# Side-chain replacements in a nanobody against a bacterial MmcQ/YjbR family DNA-binding protein

Target, a bacterial MmcQ/YjbR family DNA-binding protein: MTLESLRKFCKKLPHVTEDVKWGNDLCFLIGGKMFAVASLDPTEGHAVAFKCTPEEFASLIEVEGIIPAPYMARNHWVLLERFDALRDAEIEAQVRKSYGLVKAKLTKRALMELEAPAKRGGAETRRRSTKKNKQSKAR

Starting nanobody, numbered sequentially along the chain: QLQLVESGGGLVQAGGSMRLSCAASGFSDTYFVGWHRQAPGKQRELVAKIYDDRETYDDSVKGRFTISRDNTKNTVYLQMNSLKVEDTAVYYCAALDFEGRPFKDYWGQGTQVTVSS

All structures and effects on binding are computed rather than measured, and they may be mistaken.

## 1. F32P

The CDR1 replacement F32P is predicted to improve binding over the starting nanobody. The starting design cannot be placed on the target with confidence, whereas the candidate docks with Pro32 against target Trp22 and Tyr71. A compact ring may fit between these aromatic residues more easily than phenylalanine does. This candidate becomes the template, the best design so far, on which subsequent replacements are made.

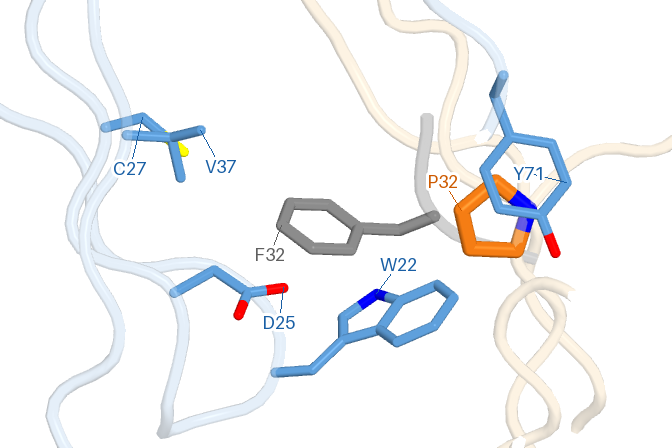
F32P near target Trp22 and Tyr71, with the old side chain in gray, the new one in orange and target residues in blue. Dashes in these pictures mark polar contacts in a single prediction; the text goes by what most predictions agree on, which may be fewer bonds.

## 2. I50V and D52E

With I50V and D52E in CDR2, predicted affinity is much lower, and the template stays. In the template, Ile50 only grazes target Tyr71, while Asp52 rests against target Pro70 and Tyr71 and hydrogen-bonds to the latter through its backbone. The candidate has no reliable binding mode. The longer glutamate may disturb this close fit, although its effect cannot be separated from that of the valine.

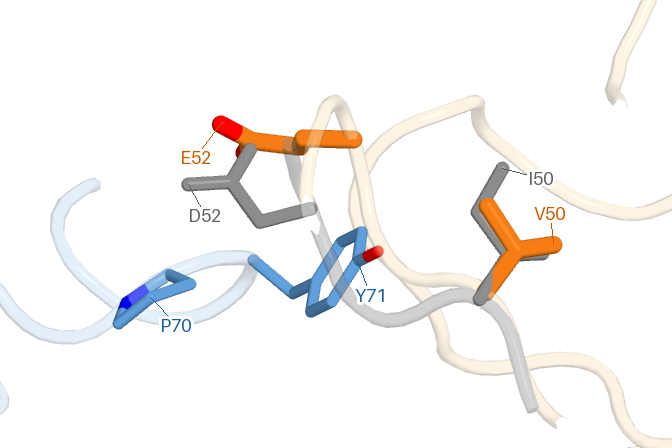
I50V and D52E laid onto the template's pose, beside target Pro70 and Tyr71.

## 3. D105A

The CDR3 replacement D105A comes out far behind in the prediction and is dropped. Binder Asp105 lies against target Lys21, forms a salt bridge with it and hydrogen-bonds to target Trp22. Alanine lacks the carboxylate needed for these polar interactions, which plausibly explains why the candidate no longer docks convincingly.

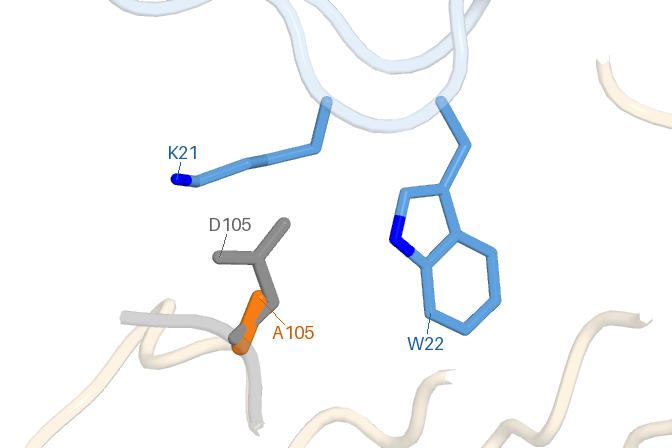
D105A laid onto the template's pose, with target Lys21 and Trp22.

## 4. L96R and D105E

Combining L96R and D105E in CDR3 is predicted to impair binding severely, so neither is kept. Binder Leu96 and Asp105 both meet target Lys21 and Trp22, and replacing them leaves the complex uncertain. Arginine would bring positive charge close to the lysine, while glutamate keeps the acid but extends its reach. Either change could be responsible.

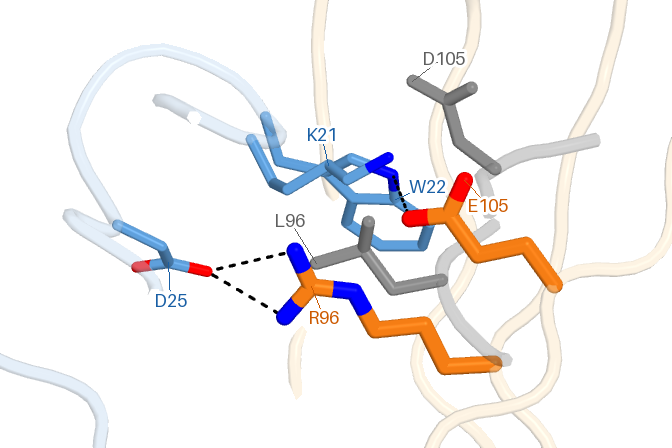
L96R and D105E with target Lys21, Trp22 and Asp25.

## 5. D52N

Predicted affinity is lower with D52N in CDR2, and the template is unchanged. The fit of binder Asp52 against target Pro70 and Tyr71 gives way to an uncertain placement. Asparagine is similar in size and could make the same backbone hydrogen bond, so the carboxylate itself appears to matter. The contacts do not show why.

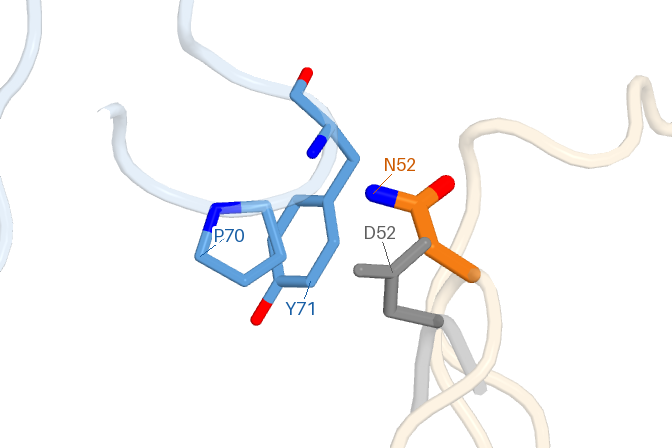
D52N beside target Pro70 and Tyr71.

## 6. F98G

The candidate carrying F98G in CDR3 comes out behind in the prediction and is set aside. Binder Phe98 occupies a hydrophobic patch formed by target Met34, Tyr71 and Met72. Glycine has no side chain to cover this surface, a likely reason that no dependable complex emerges.

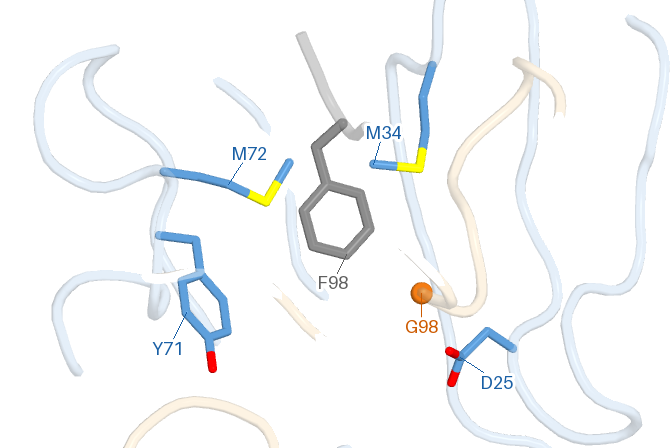
F98G laid onto the template's pose, near target Met34, Tyr71 and Met72.

## 7. K49G and D52E

Together, K49G and D52E in CDR2 give much lower predicted affinity and are not retained. Binder Lys49 lies along target Trp22 and forms salt bridges with target Asp25 and Glu44. Glycine can supply none of these interactions, and the candidate's orientation is unresolved. Lost charge pairing is a reasonable explanation, but D52E also alters the residue facing target Pro70 and Tyr71 and may share the cost.

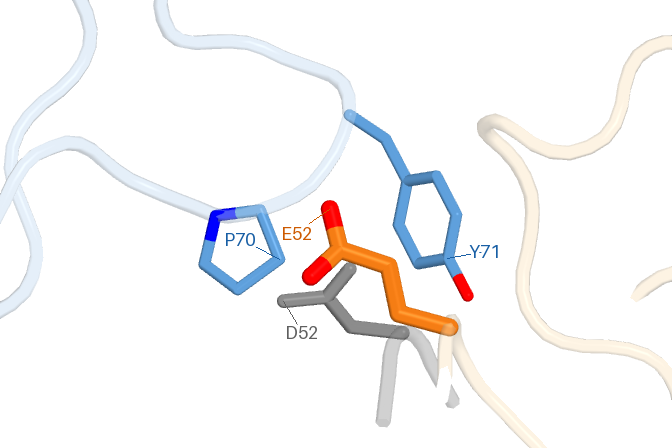
D52E laid onto the template's pose, next to target Pro70 and Tyr71.

## 8. Y31M and D105Y

Y31M in CDR1 with D105Y in CDR3 is predicted to impair binding greatly, and the template stands. Binder Tyr31 makes only glancing contact with target Tyr71, whereas Asp105 pairs with target Lys21. The candidate cannot be positioned reliably. Removal of the acid would account for both this result and that of D105A, though Met31 may contribute.

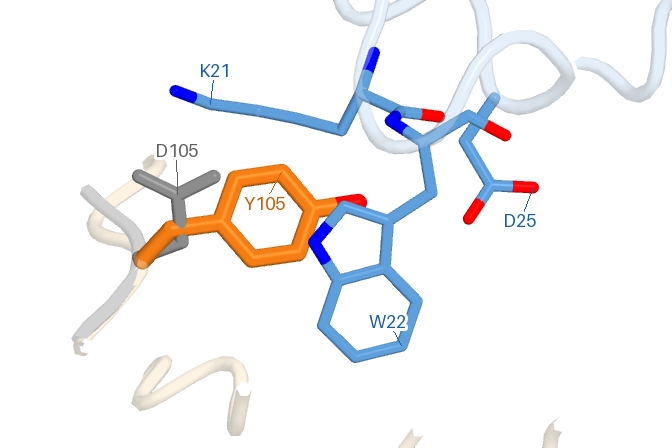
D105Y with target Lys21, Trp22 and Asp25.

## 9. R101G and P102L

Predicted affinity is higher with R101G and P102L in CDR3, and both enter the template. Binder Arg101 sits against target Lys33, bringing like charges together, while Gly101 instead forms a main-chain hydrogen bond with the backbone of target Met34. Next door, the contact of binder Pro102 with target Gly32 gives way to one between Leu102 and target Met34. Relief of repulsion and a closer fit along this target strand may both help, but neither replacement is tested alone.

The nanobody also shifts. Its Phe98 moves from target Tyr71 to Trp77, its Gly100 backbone hydrogen-bonds to target Lys33, and its Thr56 reaches target Glu44. The hydrogen bonds from binder Asp52 to target Tyr71 and from binder Glu99 to target Asn75 disappear.

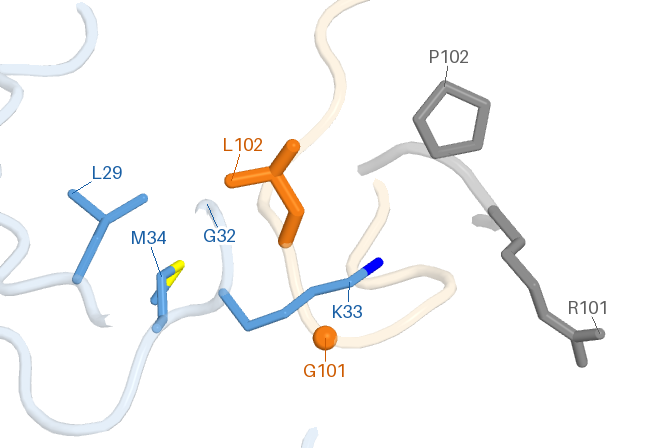
R101G and P102L near target Gly32, Lys33 and Met34, with the old binder laid onto the new pose.

## 10. P32A

P32A in CDR1 comes out ahead in the prediction and is carried forward. In the shifted template, Pro32 touches target Tyr71, whereas Ala32 settles against target Trp22. Binder Asp105 regains a hydrogen bond to that tryptophan, and binder Phe103 loses contact with target Met72. The progression from phenylalanine through proline to alanine suggests that this position suits a small side chain.

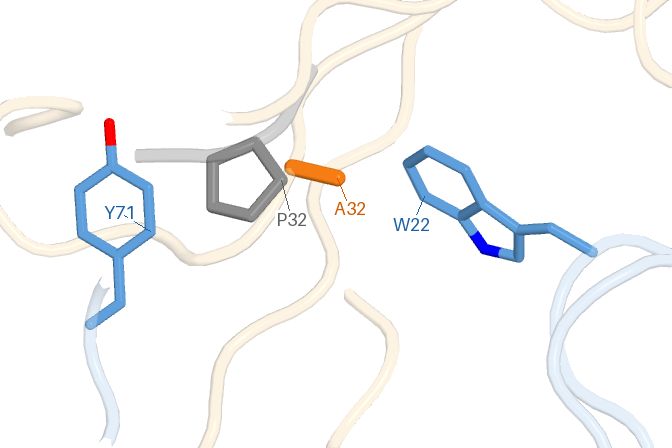
P32A with target Trp22 and Tyr71.

## 11. F103Y

The CDR3 replacement F103Y gives much lower predicted affinity and is discarded. Binder Phe103 nestles against target Lys21, Cys27 and Met34. Tyrosine keeps these neighbors and also reaches target Asp25. Elsewhere, however, binder Leu102 leaves target Met34, and hydrogen bonds are lost from binder Arg54 to the target Glu44 backbone and from binder Asp105 to target Trp22. The added hydroxyl may be hard to accommodate in a snug, largely nonpolar site.

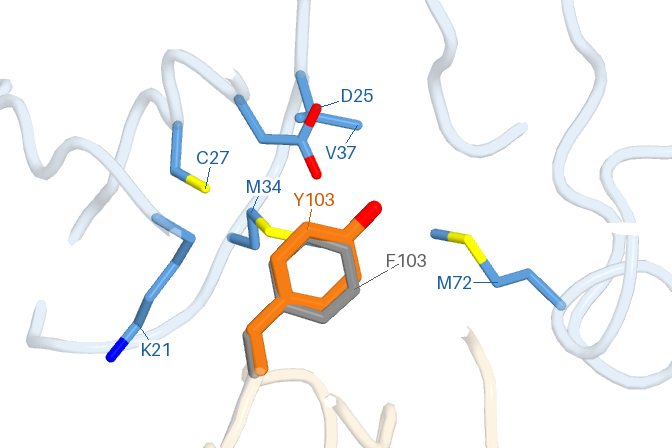
F103Y among target Lys21, Asp25, Cys27 and Met34.

## 12. G100Y and F103G

The CDR3 pair G100Y and F103G falls far behind the template in the prediction and is not adopted. No trustworthy complex remains. F103G removes the ring that meets target Lys21, Cys27 and Met34, while G100Y adds bulk where the binder backbone hydrogen-bonds to target Lys33. An emptied hydrophobic site, a strained loop or both could explain the loss.

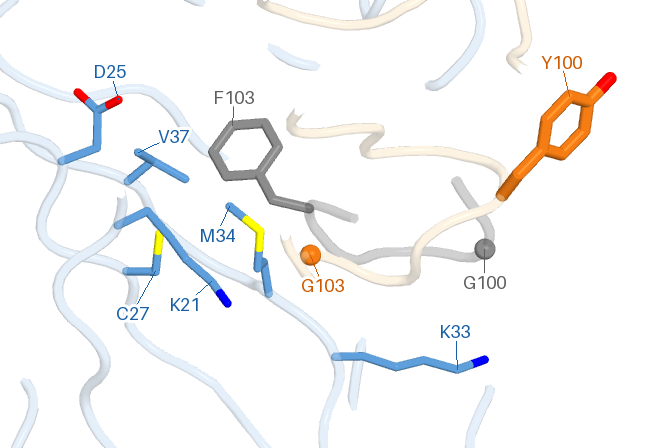
G100Y and F103G with target Lys21, Cys27, Lys33 and Met34.

## 13. L96V and F103R

L96V and F103R in CDR3 are predicted to impair binding sharply, leaving the template as it is. Binder Val96 still touches target Trp22 but lacks the leucine's contact with target Lys21. Binder Arg103 gains a salt bridge with target Asp25 while giving up target Cys27 and Met34. Binder Tyr51, Phe98 and Gly100 also lose interactions with target Pro70, Trp77 and Lys33, respectively. The new charge pair apparently cannot repay the lost packing.

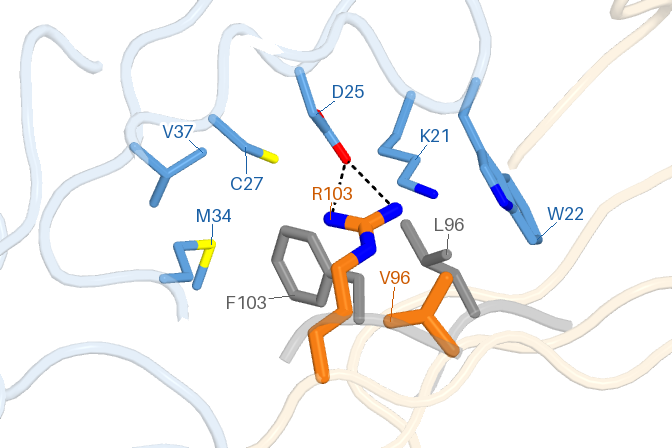
L96V and F103R near target Lys21, Trp22, Asp25, Cys27 and Met34.

## 14. S28I

With S28I in CDR1, predicted affinity is much lower, so serine stays. Binder Ser28 only brushes target Tyr71, and Ile28 has no consistent partner. The nanobody nevertheless moves: its Tyr51 and Asp52 gain interactions with target Pro70 and Tyr71, while its Tyr31, Phe98 and Leu102 part from target Met72, Trp77 and Met34, respectively. Local contacts do not explain the loss, which may arise indirectly from a change in loop shape.

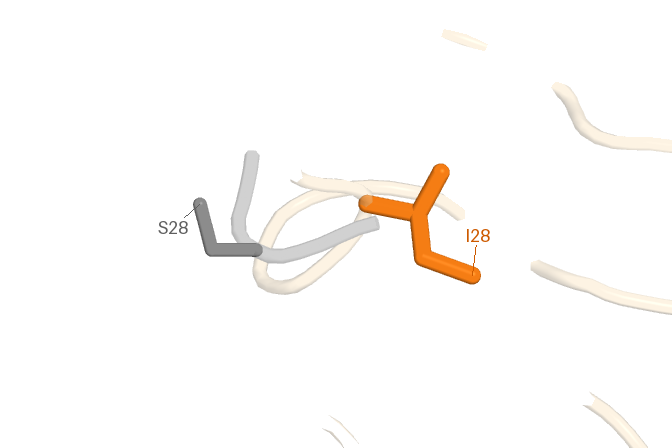
S28I with the old binder laid onto the new pose and no target residue near enough to draw.

## 15. V33F and E55T

V33F in CDR1 with E55T in CDR2 is predicted to improve binding greatly, and both join the template. Binder position 33 only skims target Trp22 with either side chain. Binder Glu55 has no stable partner, and Thr55 lightly touches target Glu44.

The clearer changes lie nearby. New hydrogen bonds link binder Tyr31 to target His46, binder Tyr51 to the target Pro70 backbone, and binder Thr56 to target Asp41, while the bond from binder Asp105 to target Trp22 is lost. Phenylalanine may brace the binding loops, and threonine removes a negative charge near an acidic part of the target. Their separate contributions are unknown.

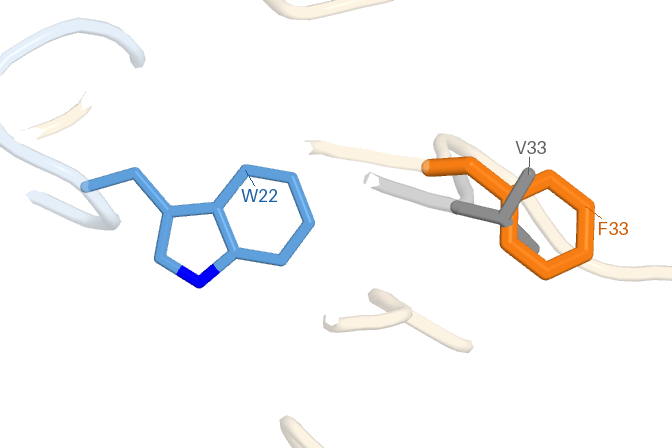
V33F beside target Trp22.

## 16. Y31V and G101L

The candidate with Y31V in CDR1 and G101L in CDR3 comes out far behind in the prediction and is not kept. Binder Val31 loses the tyrosine's hydrogen bond to target His46 and its contact with target Met72, merely grazing target Tyr71. Binder Leu101 preserves the backbone bond to target Met34 and adds contact with target Trp77. Meanwhile, binder Arg54 disengages from target Gly45 and Glu81, and binder Thr56 loses its hydrogen bond to target Asp41. These polar losses probably outweigh the added packing, though either replacement could cause the decline.

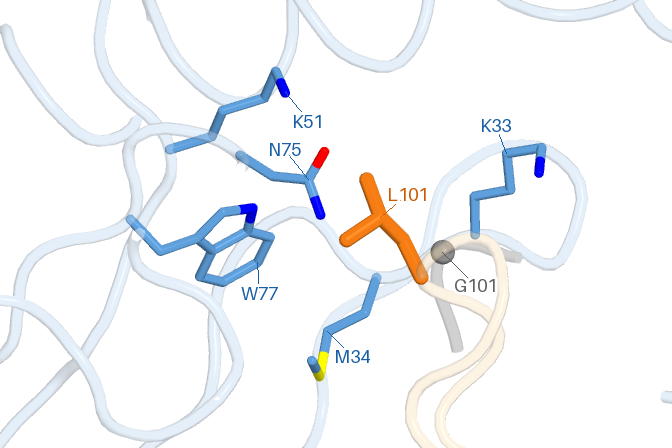
G101L with target Lys33, Met34 and Trp77.

## Final design and target preferences

Candidate 15 is the best overall, with much higher predicted affinity than the starting nanobody. It differs from the start by F32A, V33F, E55T, R101G and P102L.

Final sequence: QLQLVESGGGLVQAGGSMRLSCAASGFSDTYAFGWHRQAPGKQRELVAKIYDDRTTYDDSVKGRFTISRDNTKNTVYLQMNSLKVEDTAVYYCAALDFEGGLFKDYWGQGTQVTVSS

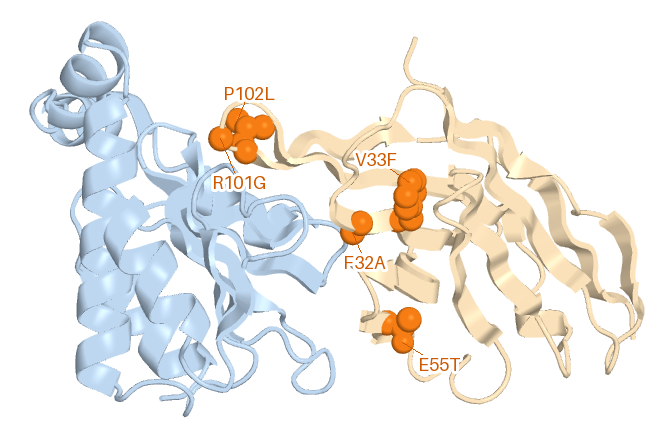
The final complex, with the target in pale blue, the binder in pale orange and side chains that differ from the start as orange spheres.

The predictions favor a binder that surrounds target Trp22, here with Lys49, Ala94, Leu96 and the framework residues His36, Leu46 and Trp107. They also favor hydrophobic CDR3 side chains around target Met34, supplied by Phe98, Leu102 and Phe103, with Gly100 and Gly101 offering backbone hydrogen bonds to the same strand. Aromatic residues that can hydrogen-bond suit binder positions 31 and 51, facing target His46 and the loop from Pro70 to Met72.

Complementary charges complete the modelled interface: binder Asp105 meets target Lys21, binder Lys49 meets target Asp25 and Glu44, and binder Arg54 meets target Glu81. In supporting binder positions, the predictions prefer serine at 28, a small residue at 32, aspartate at 52, and Phe33 together with Thr55. They argue against removing the acid at 52 or 105, stripping the ring from 98 or adding a hydroxyl at 103. Less directly, the paired replacements also argue against positive charge at 96, 101 or 103.